Engineer: The target is a chorismate mutase from Streptomycetaceae: MNTVTSPVNHAPSRIAPKAGETAEPLTAEPLTKEAAEAVIAEARGRIDALDAEILDAVRRRIATSAEVQAARIAVGGPRLSLTREMEILDRYRAQLGGPGTEVAMLLLELCRGRV

The starting design is a 69-residue minibinder: SIEKILDFLEEIRELLDSEEGGVDIEAAREILEDEDFQEALWEYRYSPGFKDLEKRVYRLMDRIIELQQ

The predicted pose of the binder on its target:
């Protein structure tokens, strides 16, 4: 009962062929438990590297936001710009959907600090 | 001052409530950009409830963005 389906499945004009399917010596051999574990371990290493990049970018964003804040203080300007923050939320939502808005809200909280 | 912030937030909520005879996104954005609102919010930043108010502000912003899609 192990049947490979077609590689693409999208909206009508870009519809993959229906999975009615079938075919089947085209399927690569199923992964052994050991091979699957190796795939998982390797992918987790790459995820860890990506997480390190994300954390580094967040730390740099925090530092850059502090520079903006210091400049605003130096010239007596407003320290809060909801217009700017809305632009940021809009950008994240546009690329990542509702979860992107949640990410942006947390980044804004981190960059404002607990002050 | 918390009362000012809450009044602004309730006004935004009402402007975005479709049950009130239509959503007024432009008016809601004008309130978010109001300098008295922004100053009141900034002055409240050290108060214990600020994080919750900030989240409410961001939720209303997200609602505005969603409604404009």
């Amino acid at each position: 009962m192990n049947t490979v389906t077609s590689p693409v499945n999208h909206a009508p004009s870009r519809i993959a062929p229906k999975a009615g399917e079938t075919a089947e010596p085209l399927t690569a051999e199923p992964l052994t438990k050991e091979a699957a574990e190796a795939v998982i371990a390797e992918a987790r290493g790459r995820i860890d590297a990506l997480d390190a990049e994300i954390l580094d970018a967040v730390r740099r964003r925090i530092a850059t936001s502090a520079e903006v804040q210091a400049a605003r203080i130096a010239v007596g300007g407003p320290r809060l710009s909801l217009t700017r923050e809305m632009e940021i939320l809009d950008r994240y939502r546009a690329q990542l959907g509702g979860p992107g808005t949640e990410v942006a809200m947390l980044l804004l909280e981190l960059c404002r600090g607990r002050v | 001052s918390i009362e000012k912030i809450l009044d602004f937030l309730e006004e935004i909520r009402e402007l975005l409530d479709s049950e009130e005879g239509g959503v007024d996104i432009e008016a809601a954005r004008e309130i978010l950009e109001d300098e008295d609102f922004q100053e009141a919010l900034w002055e409240y930043r050290y108060s214990p409830g600020f994080k919750d108010l900030e989240k409410r502000v961001y939720r209303l912003m997200d609602r505005i963005i969603e409604l404009q899609q």

How does it sit?

Analyst: Every structure and binding effect here is computed rather than measured. The binder's fourth helix lays Tyr58, Met61 and Ile65 across a patch including target Leu82, Met86, Leu89 and Met105, ringed by charged residues. Its second and third helices touch target Arg79, Leu80, Leu82 and Met86.

Engineer: With binder Arg59 to Tyr, does the candidate hold on more tightly?

Analyst: Seemingly not; its predicted grip stays similar. Arginine packs against target Met105 and forms a salt bridge with Glu102. Tyrosine only grazes the methionine, so that bridge looks dispensable. The starting design remains the current lead.

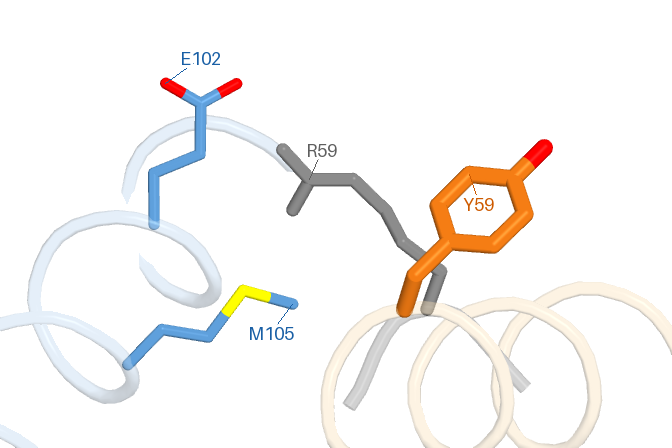
Binder Arg59 to Tyr near target Glu102 and Met105, with the old side chain gray, the new orange and target residues blue. The close-ups each come from a single predicted structure, whose polar contacts are dashed; some don't hold up in repeat predictions, and the text doesn't count them.

Engineer: Would Tyr58 to Lys with Asp62 to Trp be worth keeping?

Analyst: No, predicted binding declines. Tyr58 hydrogen-bonds to target Glu85 and Arg112 amid hydrophobic packing, while Asp62 engages target Arg93 and Thr101. The candidate cannot be placed reliably, and either mutation could be responsible.

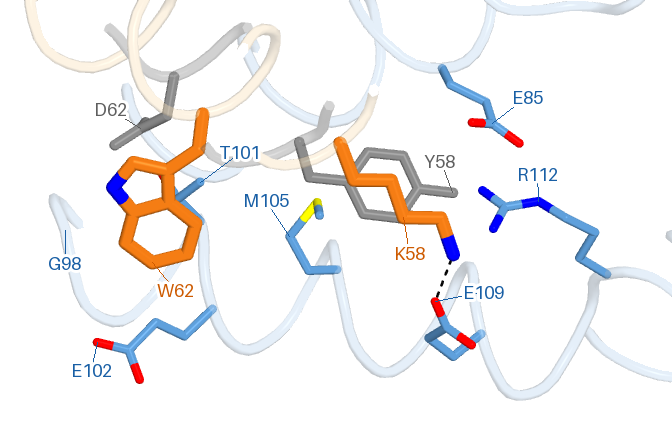
Binder Tyr58 to Lys and Asp62 to Trp near target Glu85, Thr101, Met105 and Arg112.

Engineer: Does Arg45 to Phe reduce binding?

Analyst: No, modelled binding holds. This third-helix arginine has no lasting contact, whereas phenylalanine meets target Leu80. Other contacts come and go, with binder Tyr58 losing target Leu89 and Arg112, so gains and losses may cancel. Arg45 stays.

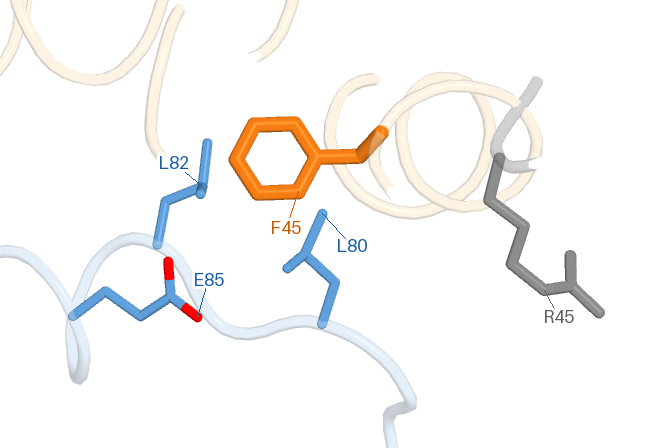
Binder Arg45 to Phe near target Leu80 and Leu82, with the old binder overlaid on the new pose.

Engineer: Does the Glu54 to Lys candidate bind more tightly than the current lead?

Analyst: Yes, it is predicted to, and it takes over. This fourth-helix position trades a salt bridge with target Arg112 for one with Glu85, suggesting that a positive charge suits it better. Binder Ile64 also gains target Met86, while binder Tyr58 loses its hydrogen bond to Arg112.

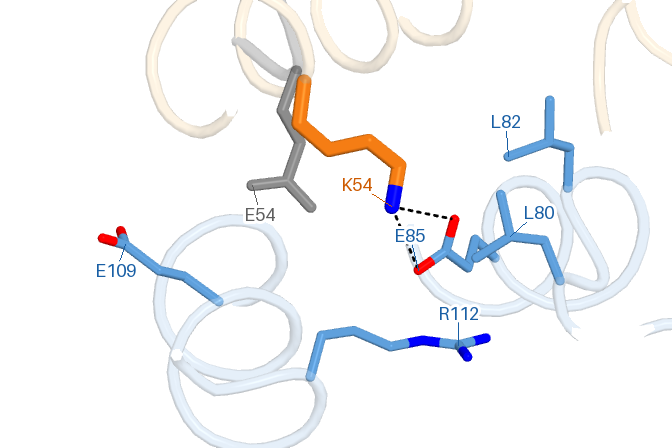
Binder Glu54 to Lys near target Glu85 and Arg112.

Engineer: Does Ile65 to His tighten the hold?

Analyst: Seemingly not; the modelled grip loosens. Isoleucine rests against target Met86, Leu89 and Asp90. Histidine yields no dependable pose; its polar ring may suit that largely greasy surface poorly.

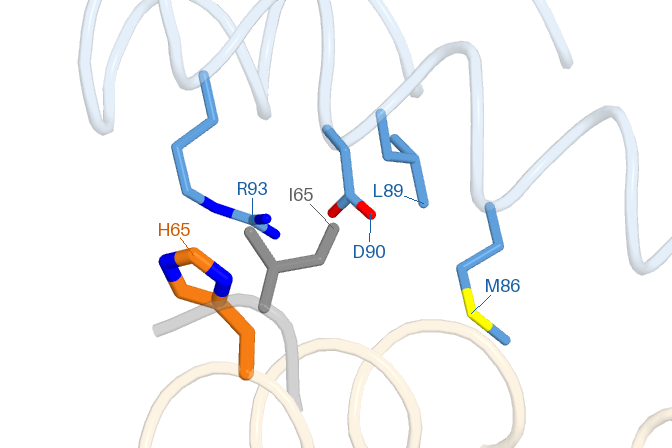
Binder Ile65 to His near target Met86, Leu89 and Asp90.

Engineer: Would Ile65 to Ala be worth adopting?

Analyst: No, computed binding declines, again without a clear placement. Alanine is nonpolar but probably too short to cover target Met86 and Leu89.

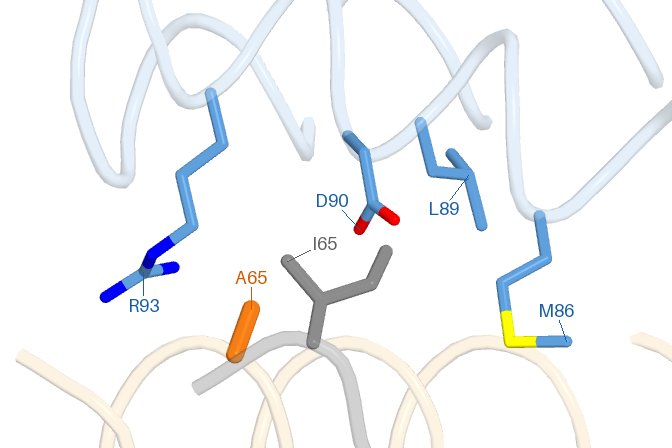
Binder Ile65 to Ala near target Met86, Leu89 and Asp90.

Engineer: Does Trp42 to Tyr weaken binding?

Analyst: No, predicted binding holds. From the third helix, tryptophan touches target Gln69, Arg79 and Leu80. Tyrosine keeps the last two, so a smaller aromatic ring appears sufficient. The current lead keeps tryptophan.

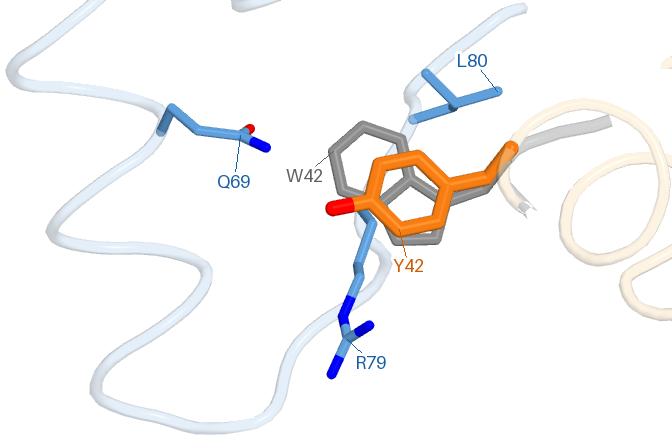
Binder Trp42 to Tyr near target Gln69, Arg79 and Leu80.

Engineer: Does Ile65 to Arg give tighter binding than the current lead?

Analyst: No, looser in the predictions, with no trustworthy pose. Arginine has length, but would bring charge to target Met86 and Leu89. All three replacements suggest that isoleucine's hydrophobic bulk matters.

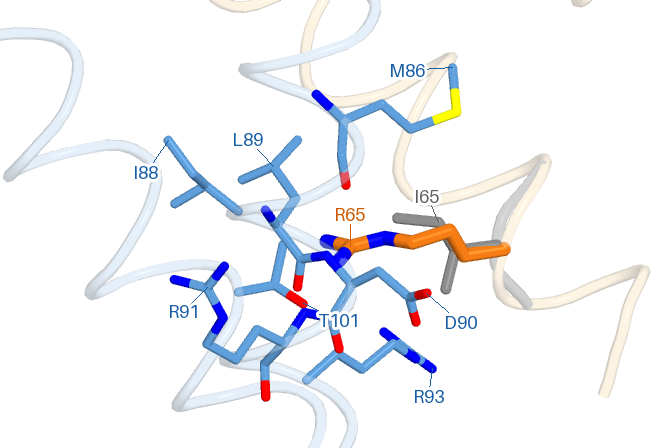
Binder Ile65 to Arg, overlaid on the earlier pose, near target Met86, Leu89, Asp90 and Arg93.

Engineer: Do Glu33 to Asp and Arg45 to Val together strengthen the grip?

Analyst: Seemingly not; it is predicted to loosen. Either acid on the second helix hydrogen-bonds to target Thr83, and neither residue at binder position 45 makes a lasting contact. The contacts leave this decline unexplained.

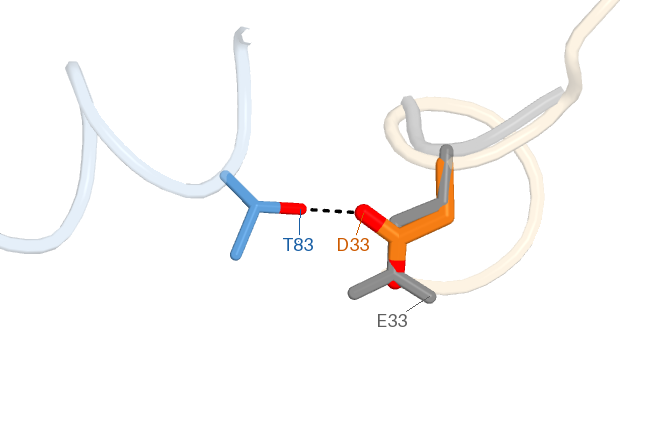
Binder Glu33 to Asp beside target Thr83.

Engineer: Would Leu32 to Asp be worth keeping?

Analyst: No, predicted binding falls sharply, and the placement becomes uncertain. Leucine only brushes target Leu82 and Met86, but a charge beside them may be costly to bury. Leucine might also steady the binder's second helix.

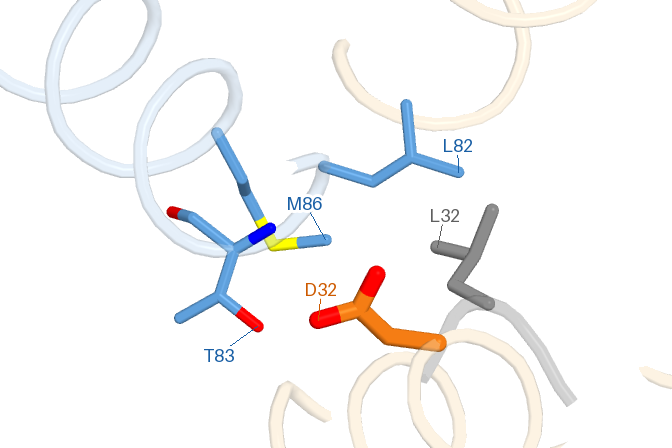
Binder Leu32 to Asp, overlaid on the earlier pose, near target Leu82, Thr83 and Met86.

Engineer: Does Glu66 to Asp reduce binding?

Analyst: No, computed binding holds. Near the fourth helix's end, glutamate skims target Arg93, while aspartate packs against it and forms a salt bridge. Exposed bridges often add little because water competes for the charges. The current lead stands.

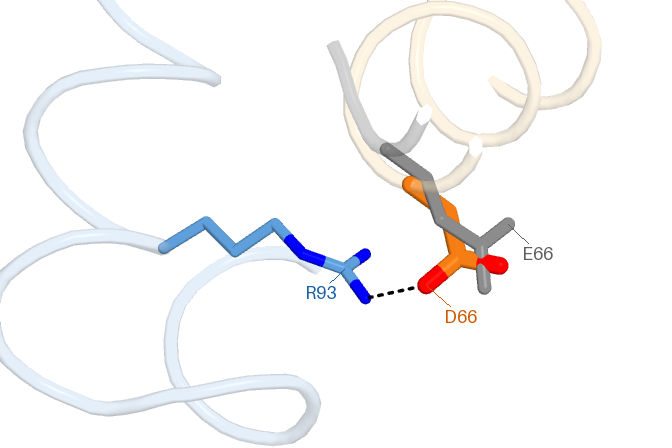
Binder Glu66 to Asp beside target Arg93.

Engineer: With Lys4 to Glu and Tyr58 to Trp, does the candidate bind more tightly?

Analyst: No, about as tightly in the predictions, so neither is kept. Position 4, on the first helix, makes no lasting contact either way. Tryptophan preserves tyrosine's hydrogen bond to target Glu85 and its packing with Leu89, Met105 and Leu108, adding Glu109. That glutamate's salt bridge shifts from binder Lys51 to Lys55.

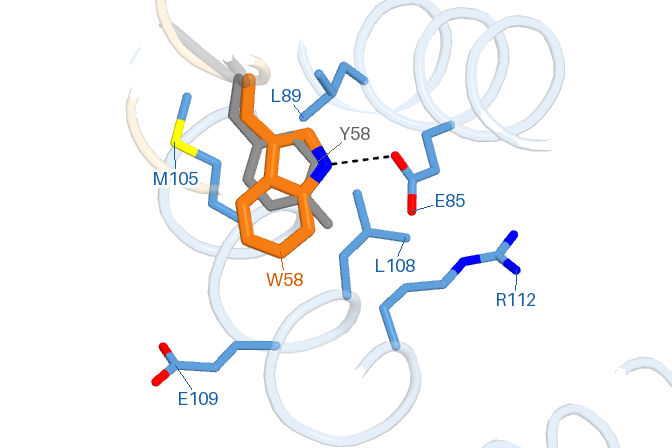
Binder Tyr58 to Trp near target Glu85, Leu89, Met105, Leu108 and Glu109.

Engineer: Does the Glu66 to Gln candidate hold on more tightly?

Analyst: Seemingly yes; its modelled grip improves, making it the current lead. Neutral glutamine settles against target Arg93, which glutamate hardly reaches, and binder Lys55 gains target Met105. Given the aspartate result, fit may matter more here than opposite charge.

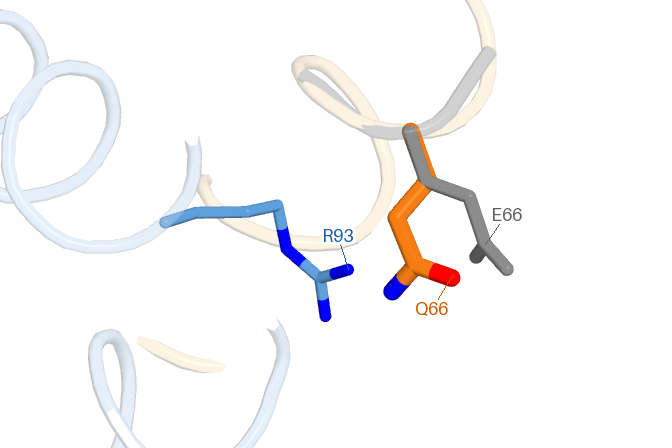
Binder Glu66 to Gln beside target Arg93.

Engineer: Would Tyr46 to Asp with Lys55 to Arg be worth adopting?

Analyst: Yes, predicted binding improves, and both carry forward. In the binder's loop, Tyr46 has no steady partner at this stage, whereas aspartate pairs with target Arg112. On the fourth helix, arginine keeps lysine's contact with target Met105 and adds a salt bridge to Glu109. Both complement target charges, but their contributions cannot be separated.

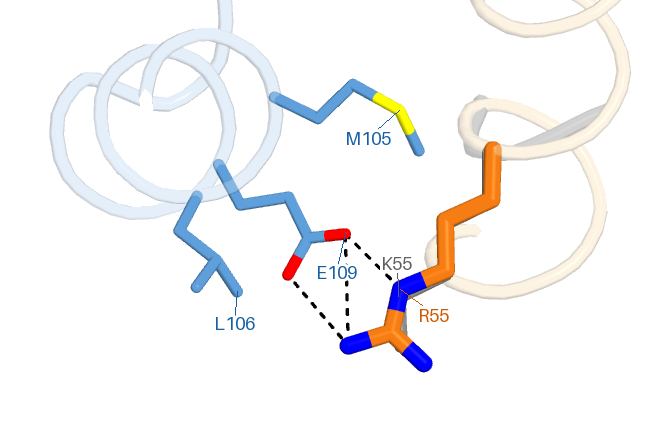
Binder Lys55 to Arg near target Met105 and Glu109.

Engineer: Do Arg55 to Tyr and Met61 to Ile reduce binding?

Analyst: Yes, modelled binding drops. Tyrosine retains target Met105 but loses the Glu109 bridge. Isoleucine keeps target Met86 and Leu89 but loses Leu82 and Glu85, perhaps lacking methionine's flexible reach. Either loss could matter.

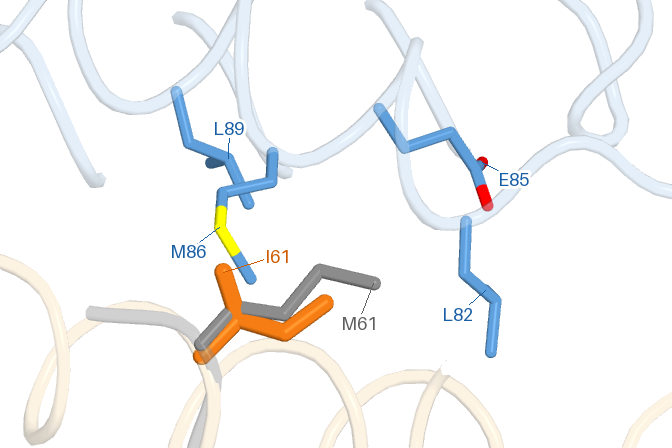
Binder Met61 to Ile near target Leu82, Glu85, Met86 and Leu89.

Engineer: Does the Gln38 to Ile candidate bind more tightly than the current lead?

Analyst: Yes, more tightly by prediction, and it is kept. On the third helix, glutamine contacts target Leu82, while isoleucine spans both Leu80 and Leu82. A branched hydrocarbon plausibly suits those leucines better than a polar amide.

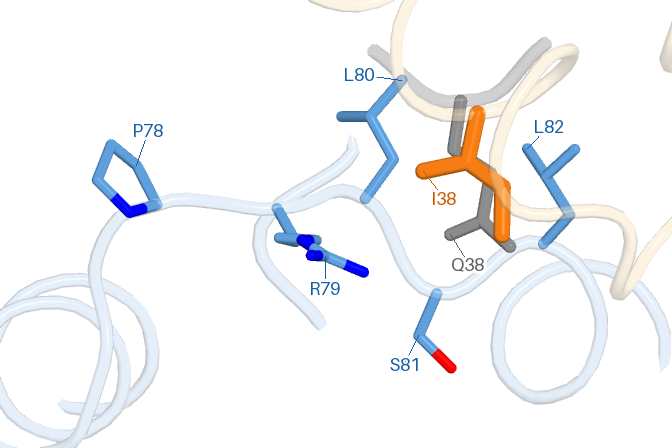
Binder Gln38 to Ile near target Leu80 and Leu82.

Engineer: Which design comes out best overall?

Analyst: The one combining Gln38 to Ile, Tyr46 to Asp, Glu54 to Lys, Lys55 to Arg and Glu66 to Gln. It has a confidently modelled interface and is predicted to bind far better than the start: SIEKILDFLEEIRELLDSEEGGVDIEAAREILEDEDFIEALWEYRDSPGFKDLKRRVYRLMDRIIQLQQ

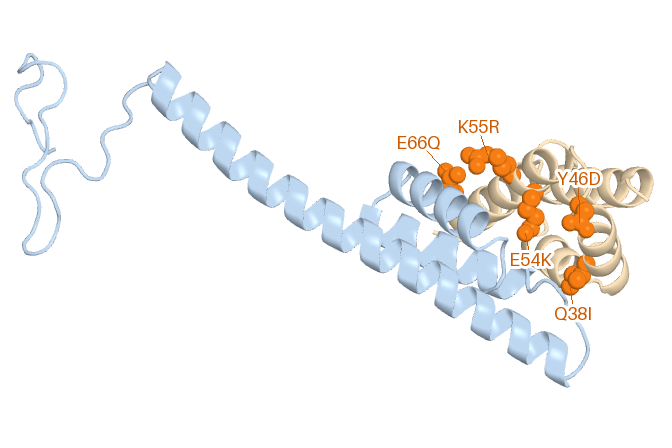
The final complex, with the target pale blue, the binder pale orange and side chains that differ from the start as orange spheres.

Engineer: What does this target want from a binder?

Analyst: The predictions favor hydrophobic cover over target Leu80, Leu82, Met86 and Leu89, supplied by binder Leu32, Ile38, Met61 and Ile65. Binder position 58 suits an aromatic that can hydrogen-bond to target Glu85, and position 42 accepts tryptophan or tyrosine.

Around that core, they favor binder Lys54 facing target Glu85, and binder Gln66 alongside Asp62 at target Arg93. Binder Arg55 and Asp46 are favored as a pair, though only arginine's bridge to target Glu109 persists in the final complex.

They disfavor aspartate at binder position 32 most strongly, and also small, polar or charged replacements at 65. An extra salt bridge at the edge does not by itself ensure better predicted binding.